# Refining a nanobody against a YopT-type peptidase

The starting design is a nanobody modelled against a peptidase C58 YopT-type domain-containing protein from Actinomycetota.

Target sequence, possibly a single domain: MASFDPARDGFGFRNPVGEVPRRTGPKMLFRPLDSFLYGNGLCFGMAAAALHSFEAGLARTPVHDLPPTPELLEFLRGYHARQLRPRVVLAAVLDWIASGGGKAGGLLARIRLPGDGDPHILNFGPAANRRFFRCLHRAHAVVPHRVDRAGGEVRLYVYDPNHPGDRGRFVSFRDGGFSYAGFRSGEGWGITPLPLSAVTG

Starting nanobody: EVQLVESGGGLVQPGGSLRLSCVGSGRLSTMNDLGWYRQAPGQEPEFLARISRSGDLYYADSVKGRFTISRDLAKSTVYLQMDYLKPEDTAVYYCNALRFSGFYGAWGQGTQVTVSS

Predicted structure:
């Protein structure tokens, strides 16, 4: 089986930031949640769906070729909302506690890549520190797919829904910390692996 | 499950036309997207055209203006009309049906299209 490739197995369109669903009638009560959940786009949903499609293995229709139709986007919103499922929240909280509040320590030893059985999505968000509530406004999700070790740096290459087709995106691990796209250890940010099975089950 | 059978391939002169048909096992209306791909020997599969459940049409740049995807859900059939064919269009053509839930896809066995003088 070919390895995961962001230019084949990731979506070919950019994360649709700011595309919050309109609600009418009684469902208008969900507008604040929708703004929180979808205001920064569908990165988690896109990451989970791309990874799930790759793991299915059968009769592959590479997601890269799928246009961002209203039907596909609504499906991805469904996957994106799964980050609020009790099993996903529990998995995230338990790993967050076990990792000292979302810290990068030991992440590389426990991460599972596509093809390794129940691979992980990586979620960037607040770490346990006094900046926690100030960091709640920003979260992001990616699919890790390859590790390169060189000198004092480890590069964990990712599919990033914000950078469709870009094979060169990586999380840098150095001196016990991480850095990616403005998320970095030591500035209140953490990194949490989420098993795909928690999202798809 | 959905099973797909392509037909209508064959030998055609450059500049000619062919219409490919893809008959499904009667549940194409449950699929989110229907599409066509092709694969020439020694090459990666190439996306050609896709029609969404709502009827929106999408084409690869390489075939835009020459190929037309359509469907007849009552006959459980998807079509690819290919006009102004070139030798570069020589390939095995595959029909695809996709259900987003679980990203289930069904593929046909393919039909050969050969464009030569």
């Amino acid at each position: 089986m070919a390895s995961f490739d962001p230019a084949r197995d990731g979506f070919g369109f950019r994360n649709p930031v700011g595309e919050v669903p309109r609600r009418t009638g009684p469902k208008m009560l969900f507008r604040p949640l929708d703004s929180f959940l979808y205001g920064n786009g569908l990165c988690f949903g896109m990451a989970a769906a791309a990874l799930h499609s790759f793991e299915a293995g059968l009769a592959r229709t590479p997601v890269h070729d799928l246009p961002p139709t209203p039907e596909l986007l609504e499906f991805l919103r469904g996957y994106h909302a799964r980050q609020l499922r009790p099993r996903v929240v529990l998995a995230a909280v338990l790993d967050w506690i076990a990792s000292g509040g979302g810290k990068a320590g030991g992440l590389l030893a426990r991460i599972r890549l596509p093809g390794d059985g129940d691979p992980h999505i990586l979620n960037f968000g607040p770490a346990a520190n006094r900046r926690f509530f100030r960091c709640l406004h920003r979260a992001h999700a990616v699919v890790p797919h390859r590790v390169d070790r060189a000198g004092g740096e480890v590069r964990l290459y990712v599919y990033d829904p914000n950078h469709p087709g870009d094979r060169g995106r990586f999380v840098s691990f150095r001196d016990g910390g991480f850095s990616y796209a403005g998320f970095r250890s030591g500035e209140g940010w953490g990194i949490t692996p989420l098993p795909l099975s928690a999202v798809t089950g | 499950e959905v099973q797909l059978v392509e037909s209508g391939g064959g030998l055609v002169q450059p500049g000619g036309s062919l219409r490919l048909s893809c008959v499904g096992s009667g549940r194409l209306s449950t699929m989110n997207d229907l599409g066509w791909y092709r694969q020439a020997p020694g090459q990666e599969p190439e996306f050609l055209a896709r029609i969404s459940r709502s009827g929106d049409l999408y084409y690869a740049d390489s075939v835009k203006g020459r190929f037309t995807i359509s469907r007849d859900l009552a006959k459980s059939t998807v079509y690819l009309q290919m006009d102004y064919l070139k030798p570069e269009d020589t390939a095995v053509y595959y029909c695809n049906a996709l259900r987003f839930s679980g990203f289930y896809g069904a593929w046909g066995q393919g039909t050969q299209v050969t464009v030569s003088s």

Residues are numbered sequentially along each chain, not by an antibody scheme. All structures and outcomes here are computed predictions, untested by experiment.

In the binder's CDR3, N96 hydrogen-bonds to target T61, while L98, F100 and F103 lie against a surface that includes target A49, L66, L72 and F75. CDR2 residues R50 and Y58 meet the target loop at L66, P67 and T69. Framework residues F47 and W107 rest on target D65 and R60, respectively.

## Design 1: F103W

Binder F103 sits against the target's helical residues A49, S53 and F75. With tryptophan there, the design is predicted to bind much more weakly. No reliable complex emerges; perhaps the larger ring is hard to accommodate with CDR3 as it stands.

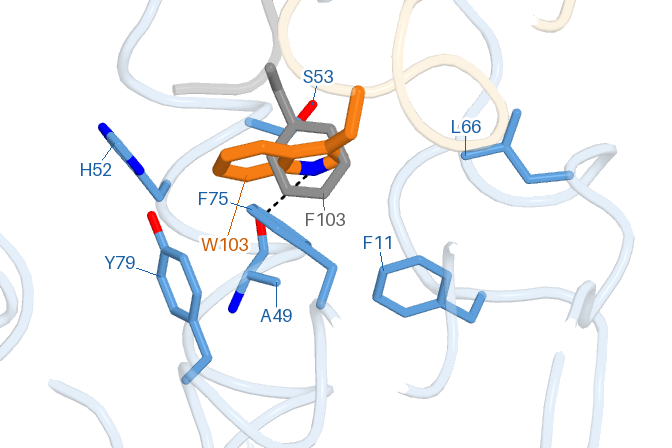
F103W near target A49, S53 and F75, with the old side chain gray, the new one orange and target residues blue. The close-ups each come from a single predicted structure, whose polar contacts are dashed; only those that persist from model to model count as bonds in the text.

## Design 2: D33F and S101K

In CDR1, D33 only grazes target L66, as CDR3's S101 does target F75. Substituting both gives much tighter predicted binding.

F33 lies across target L66, P67 and T69, while K101 remains peripheral. Binder R50 gains a hydrogen bond to the target's D65 backbone, and F103 reaches target Y79. An aromatic ring plausibly suits the leucine and proline better than a carboxylate, although neither substitution is tested alone. Both are carried forward.

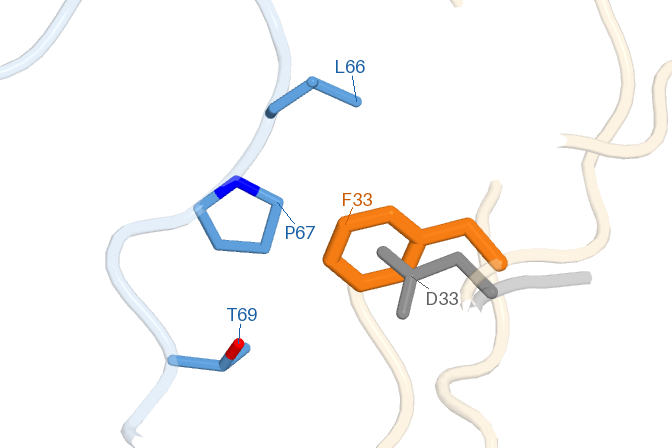
D33F beside target L66, P67 and T69.

## Design 3: L98G

Glycine removes a side chain that rests on target T61 and L66. The design is predicted to bind much more weakly than the best design so far and cannot be placed reliably. Lost hydrophobic contact and a more flexible backbone are both likely causes.

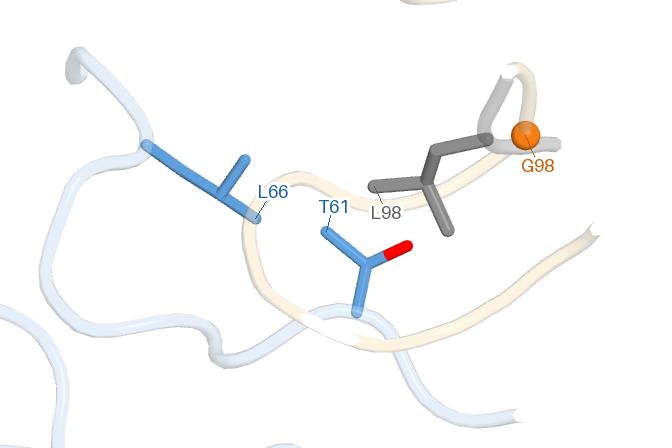
L98G overlaid on the earlier design's pose, with target T61 and L66.

## Design 4: N32H, N96Y and F100Q

Binder N32, in CDR1, hydrogen-bonds to target E71, and N96 to target T61. F100 leans on the helix bearing target E71, L72 and F75. Predicted binding becomes much weaker, with no dependable placement. Disrupted hydrogen bonds could be responsible, as could a polar amide facing nonpolar side chains.

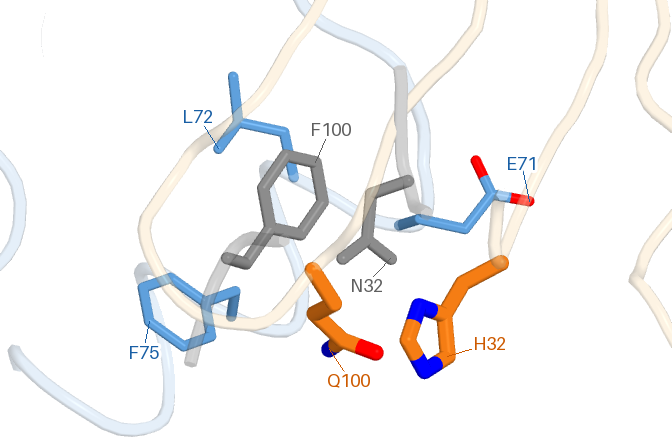
F100Q and N32H near target E71, L72 and F75.

## Design 5: G105S

In CDR3, G105 makes only glancing contact with target A59 and T61. The serine version is predicted to bind more weakly.

S105 hydrogen-bonds to target T61, and binder R50 and F103 add contacts with target P67 and L58. However, W107 trades its hydrogen bond to the target's R60 backbone for simple packing. In this setting, the rearrangement may cost more than the new bond returns.

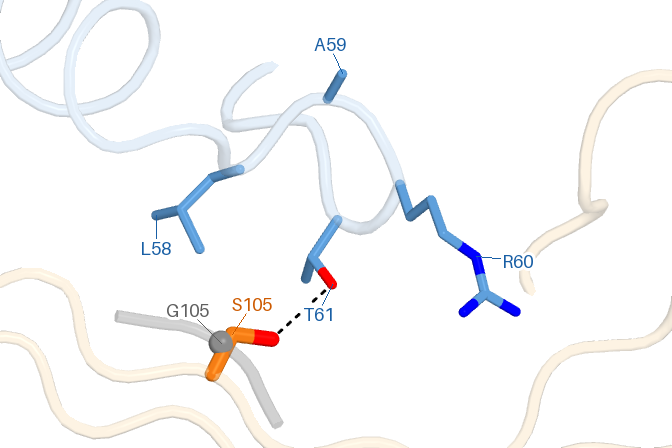
G105S alongside target L58, A59, R60 and T61.

## Design 6: A97E and F100Y

Binder A97 brushes target T61, and F100 covers target E71, L72 and F75. This pair is predicted to bind much more weakly, and its position on the target is uncertain. The added charge at 97 or hydroxyl at 100 may be poorly accommodated.

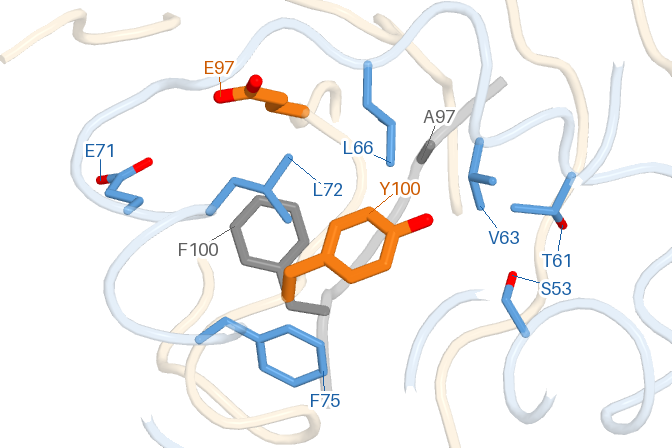
F100Y and A97E with target T61, E71, L72 and F75.

## Design 7: R50N and F100M

Binder R50 bonds to the target's D65 backbone and lies along L66, while F100 meets target E71, L72 and F75. Weaker binding is predicted for these substitutions.

N50 touches target P67 instead, and M100 contacts target L66, L72 and F75. Methionine preserves nonpolar contact, but asparagine is probably too short for the backbone bond. Their effects cannot be separated.

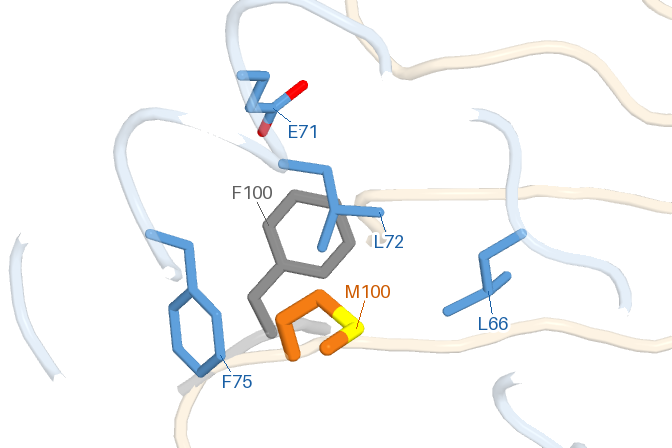
F100M among target L66, E71, L72 and F75.

## Design 8: Y58W, L98V and G105N

Binder Y58 covers target P67 and T69, L98 meets target T61 and L66, and G105 skims target A59 and T61. The design is predicted to bind much more weakly.

W58 keeps only T69, and V98 scarcely reaches L66. N105 hydrogen-bonds to T61, but binder N96 and W107 lose their hydrogen bonds, and F47 leaves target D65. Together, the substitutions seem to loosen the fit along the target loop.

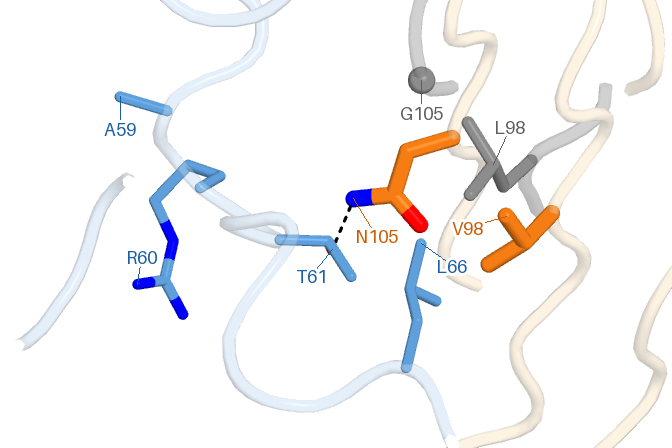
G105N and L98V near target A59, R60, T61 and L66.

## Design 9: A97L, F103Y and Y104M

Binder A97 lightly touches target T61, F103 contacts target A49, S53, F75 and Y79, and Y104 has no consistent partner. Here the prediction is weaker binding.

Y103 bonds to the target's A49 backbone and adds H52 and L58. M104 grazes target L58, while L97 makes no lasting contact. Binder Y37 and W107 reach target P62, but Y58 loses target T69. These contacts do not readily explain the decline.

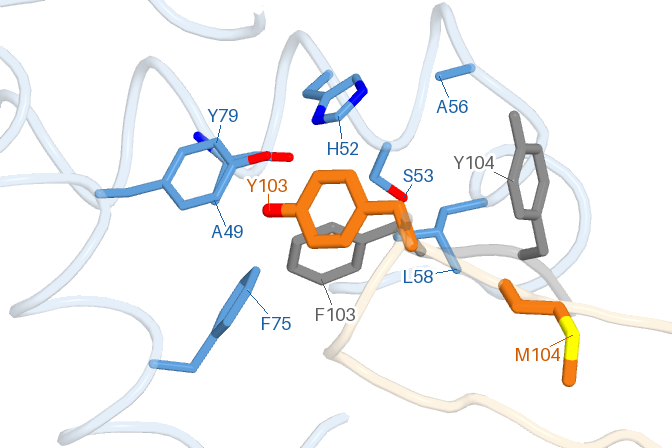
F103Y and Y104M with target A49, H52, S53, L58, F75 and Y79.

## Design 10: A97T

Threonine replaces the alanine at the edge of target T61. The result is predicted to bind more weakly. T97 makes the same faint contact and binder W107 gains packing against target R60, so the contacts offer no clear cause. A branched side chain may disturb the base of CDR3.

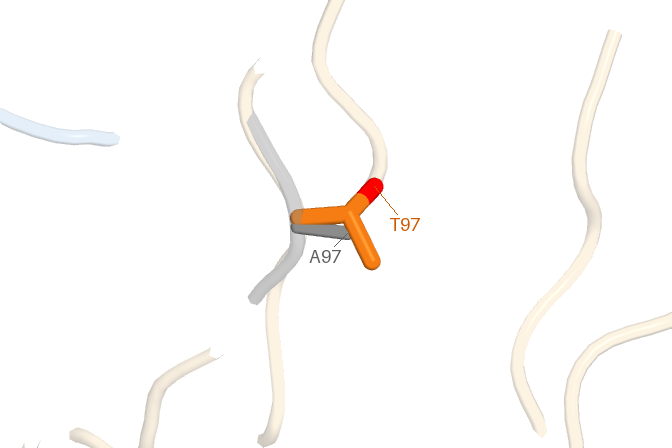
A97T, with no target residue close enough to be drawn.

## Design 11: F33D, R53L and F100Y

Binder F33 covers target L66, P67 and T69. R53, in CDR2, forms a salt bridge with target E71, and F100 contacts target E71, L72 and F75. Much weaker binding is predicted, without a trustworthy complex. Losing the ring at 33 and the charge at 53 probably hurts, and tyrosine at 100 may contribute.

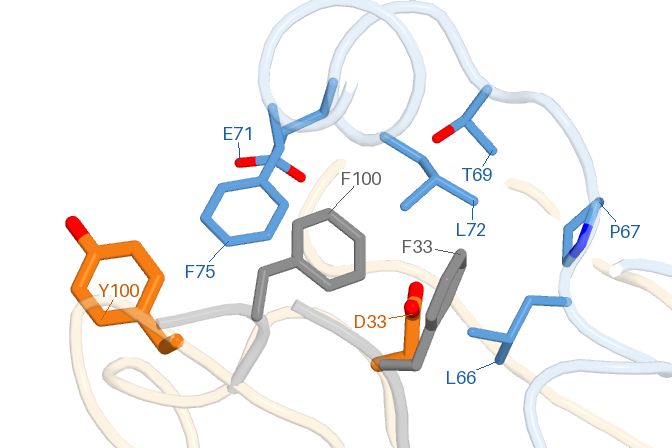
F33D and F100Y overlaid on the earlier design's pose, with target L66, P67, T69, E71, L72 and F75.

## Design 12: F100L

The best design so far is still design 2, where F100 rests on target E71, L72 and F75. With leucine, it is predicted to bind more tightly.

L100 keeps L72 and F75 but releases E71. Binder N32 now packs against E71, and W107 bonds to the target's A59 backbone. The smaller hydrophobic side chain may let its neighbours settle more comfortably. F100L is carried forward.

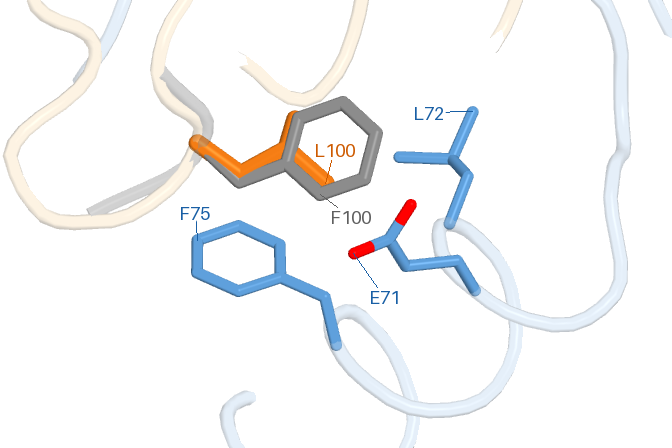
F100L beside target E71, L72 and F75.

## Design 13: Y58F, L98E and L100I

Binder Y58 lies on target P67 and T69, L98 on target T61 and L66, and L100 on target L72 and F75. Compared with design 12, this one is predicted to bind much more weakly and finds no convincing placement. Burying a carboxylate against L66 is a plausible penalty, though the other substitutions may also matter.

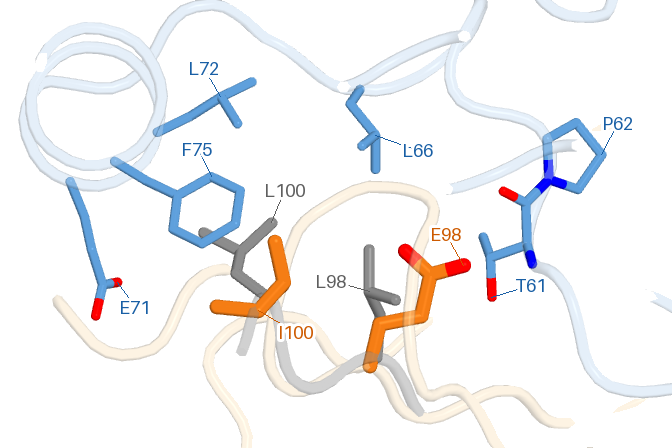
L100I and L98E overlaid on the earlier design's pose, with target T61, L66, L72 and F75.

## Design 14: K101L and F103A

Binder K101 just reaches target F75, whereas F103 nestles among target A49, H52, S53 and F75. Predicted binding weakens sharply, and no reliable arrangement is found. Alanine probably leaves the ring's pocket empty, but K101L is not tested separately.

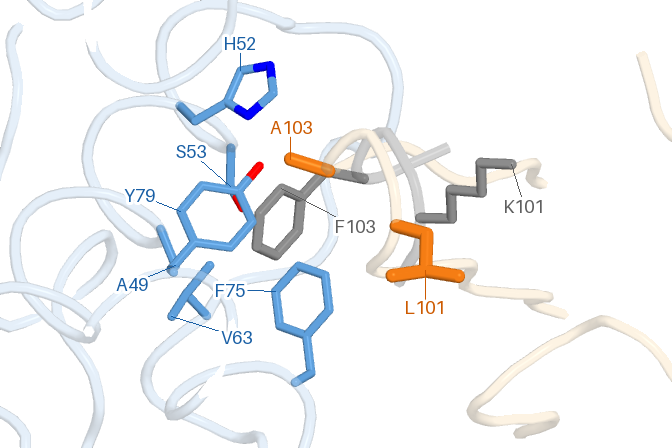
F103A and K101L near target A49, H52, S53 and F75.

## Design 15: G102N, F103W and G105S

Binder G102 has no stable target contact, F103 sits among target A49, H52, S53 and F75, and G105 skims target A59 and T61. The combination is predicted to bind more tightly than design 12, and all three substitutions are kept.

W103 retains the old contacts, adds target F11 and V63, and hydrogen-bonds to target Y79. S105 rests on target R60 and bonds to both the backbone and side chain of T61. N102 still has no steady partner. Binder Y37 gains target P62, while N96 loses its packing against T61 and W107 its bond to the R60 backbone.

F103W and G105S each weaken predicted binding when made alone in earlier backgrounds. Their pairing, N102 or the inherited L100 may reshape CDR3 to accommodate them, but no design isolates the cause.

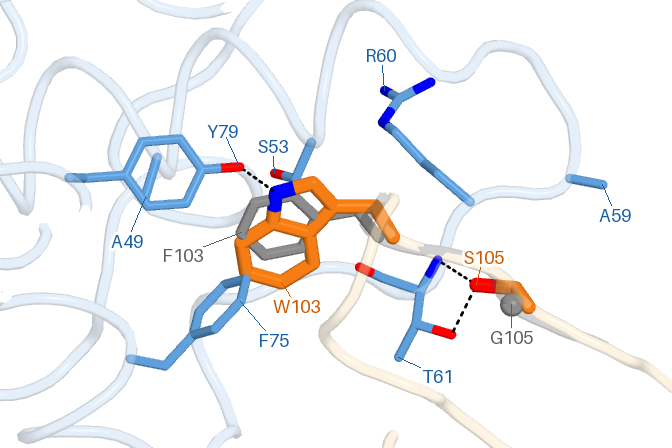
F103W and G105S with target A49, S53, R60, T61, F75 and Y79.

## The resulting nanobody

Design 15 is the best overall, carrying D33F, F100L, S101K, G102N, F103W and G105S. It is predicted to bind much more tightly than the starting design, with a confidently modelled interface.

Final sequence: EVQLVESGGGLVQPGGSLRLSCVGSGRLSTMNFLGWYRQAPGQEPEFLARISRSGDLYYADSVKGRFTISRDLAKSTVYLQMDYLKPEDTAVYYCNALRLKNWYSAWGQGTQVTVSS

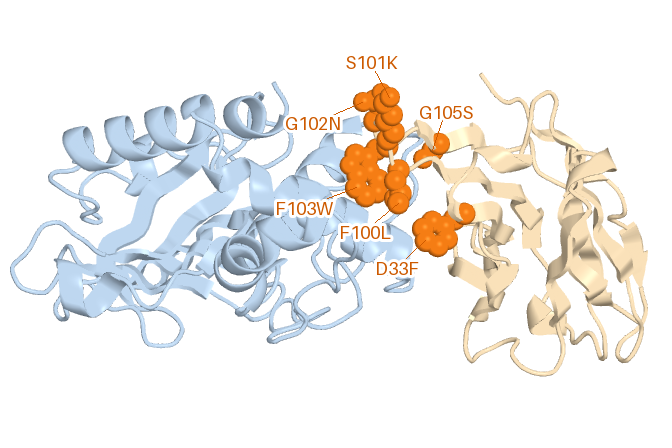
The final complex, with the target pale blue, the binder pale orange and side chains that differ from the start as orange spheres.

## What this target wants from a binder

The predictions favor a hydrophobic centre. Binder position 33 suits an aromatic ring over target L66 and P67, with Y58 alongside. Leucine at 98 covers target T61 and L66, and leucine at 100 meets target L72 and F75. Position 103 suits an aromatic ring among target A49, H52, S53 and F75.

Polar contacts surround this centre in the favored model. Binder N32 and R53 engage target E71, R50 bonds to the target's D65 backbone, N96 and S105 bond to target T61, and W107 bonds to the target's A59 backbone.

The predictions argue against shrinking binder L98 or enlarging A97. Less certainly, because the substitutions come in groups, they disfavor charge at 98, polar groups at 100, a small residue at 103 and loss of the CDR2 arginines. Tryptophan at 103 and serine at 105 are favored only together, alongside L100 and N102, so neither should be assumed to help in another loop.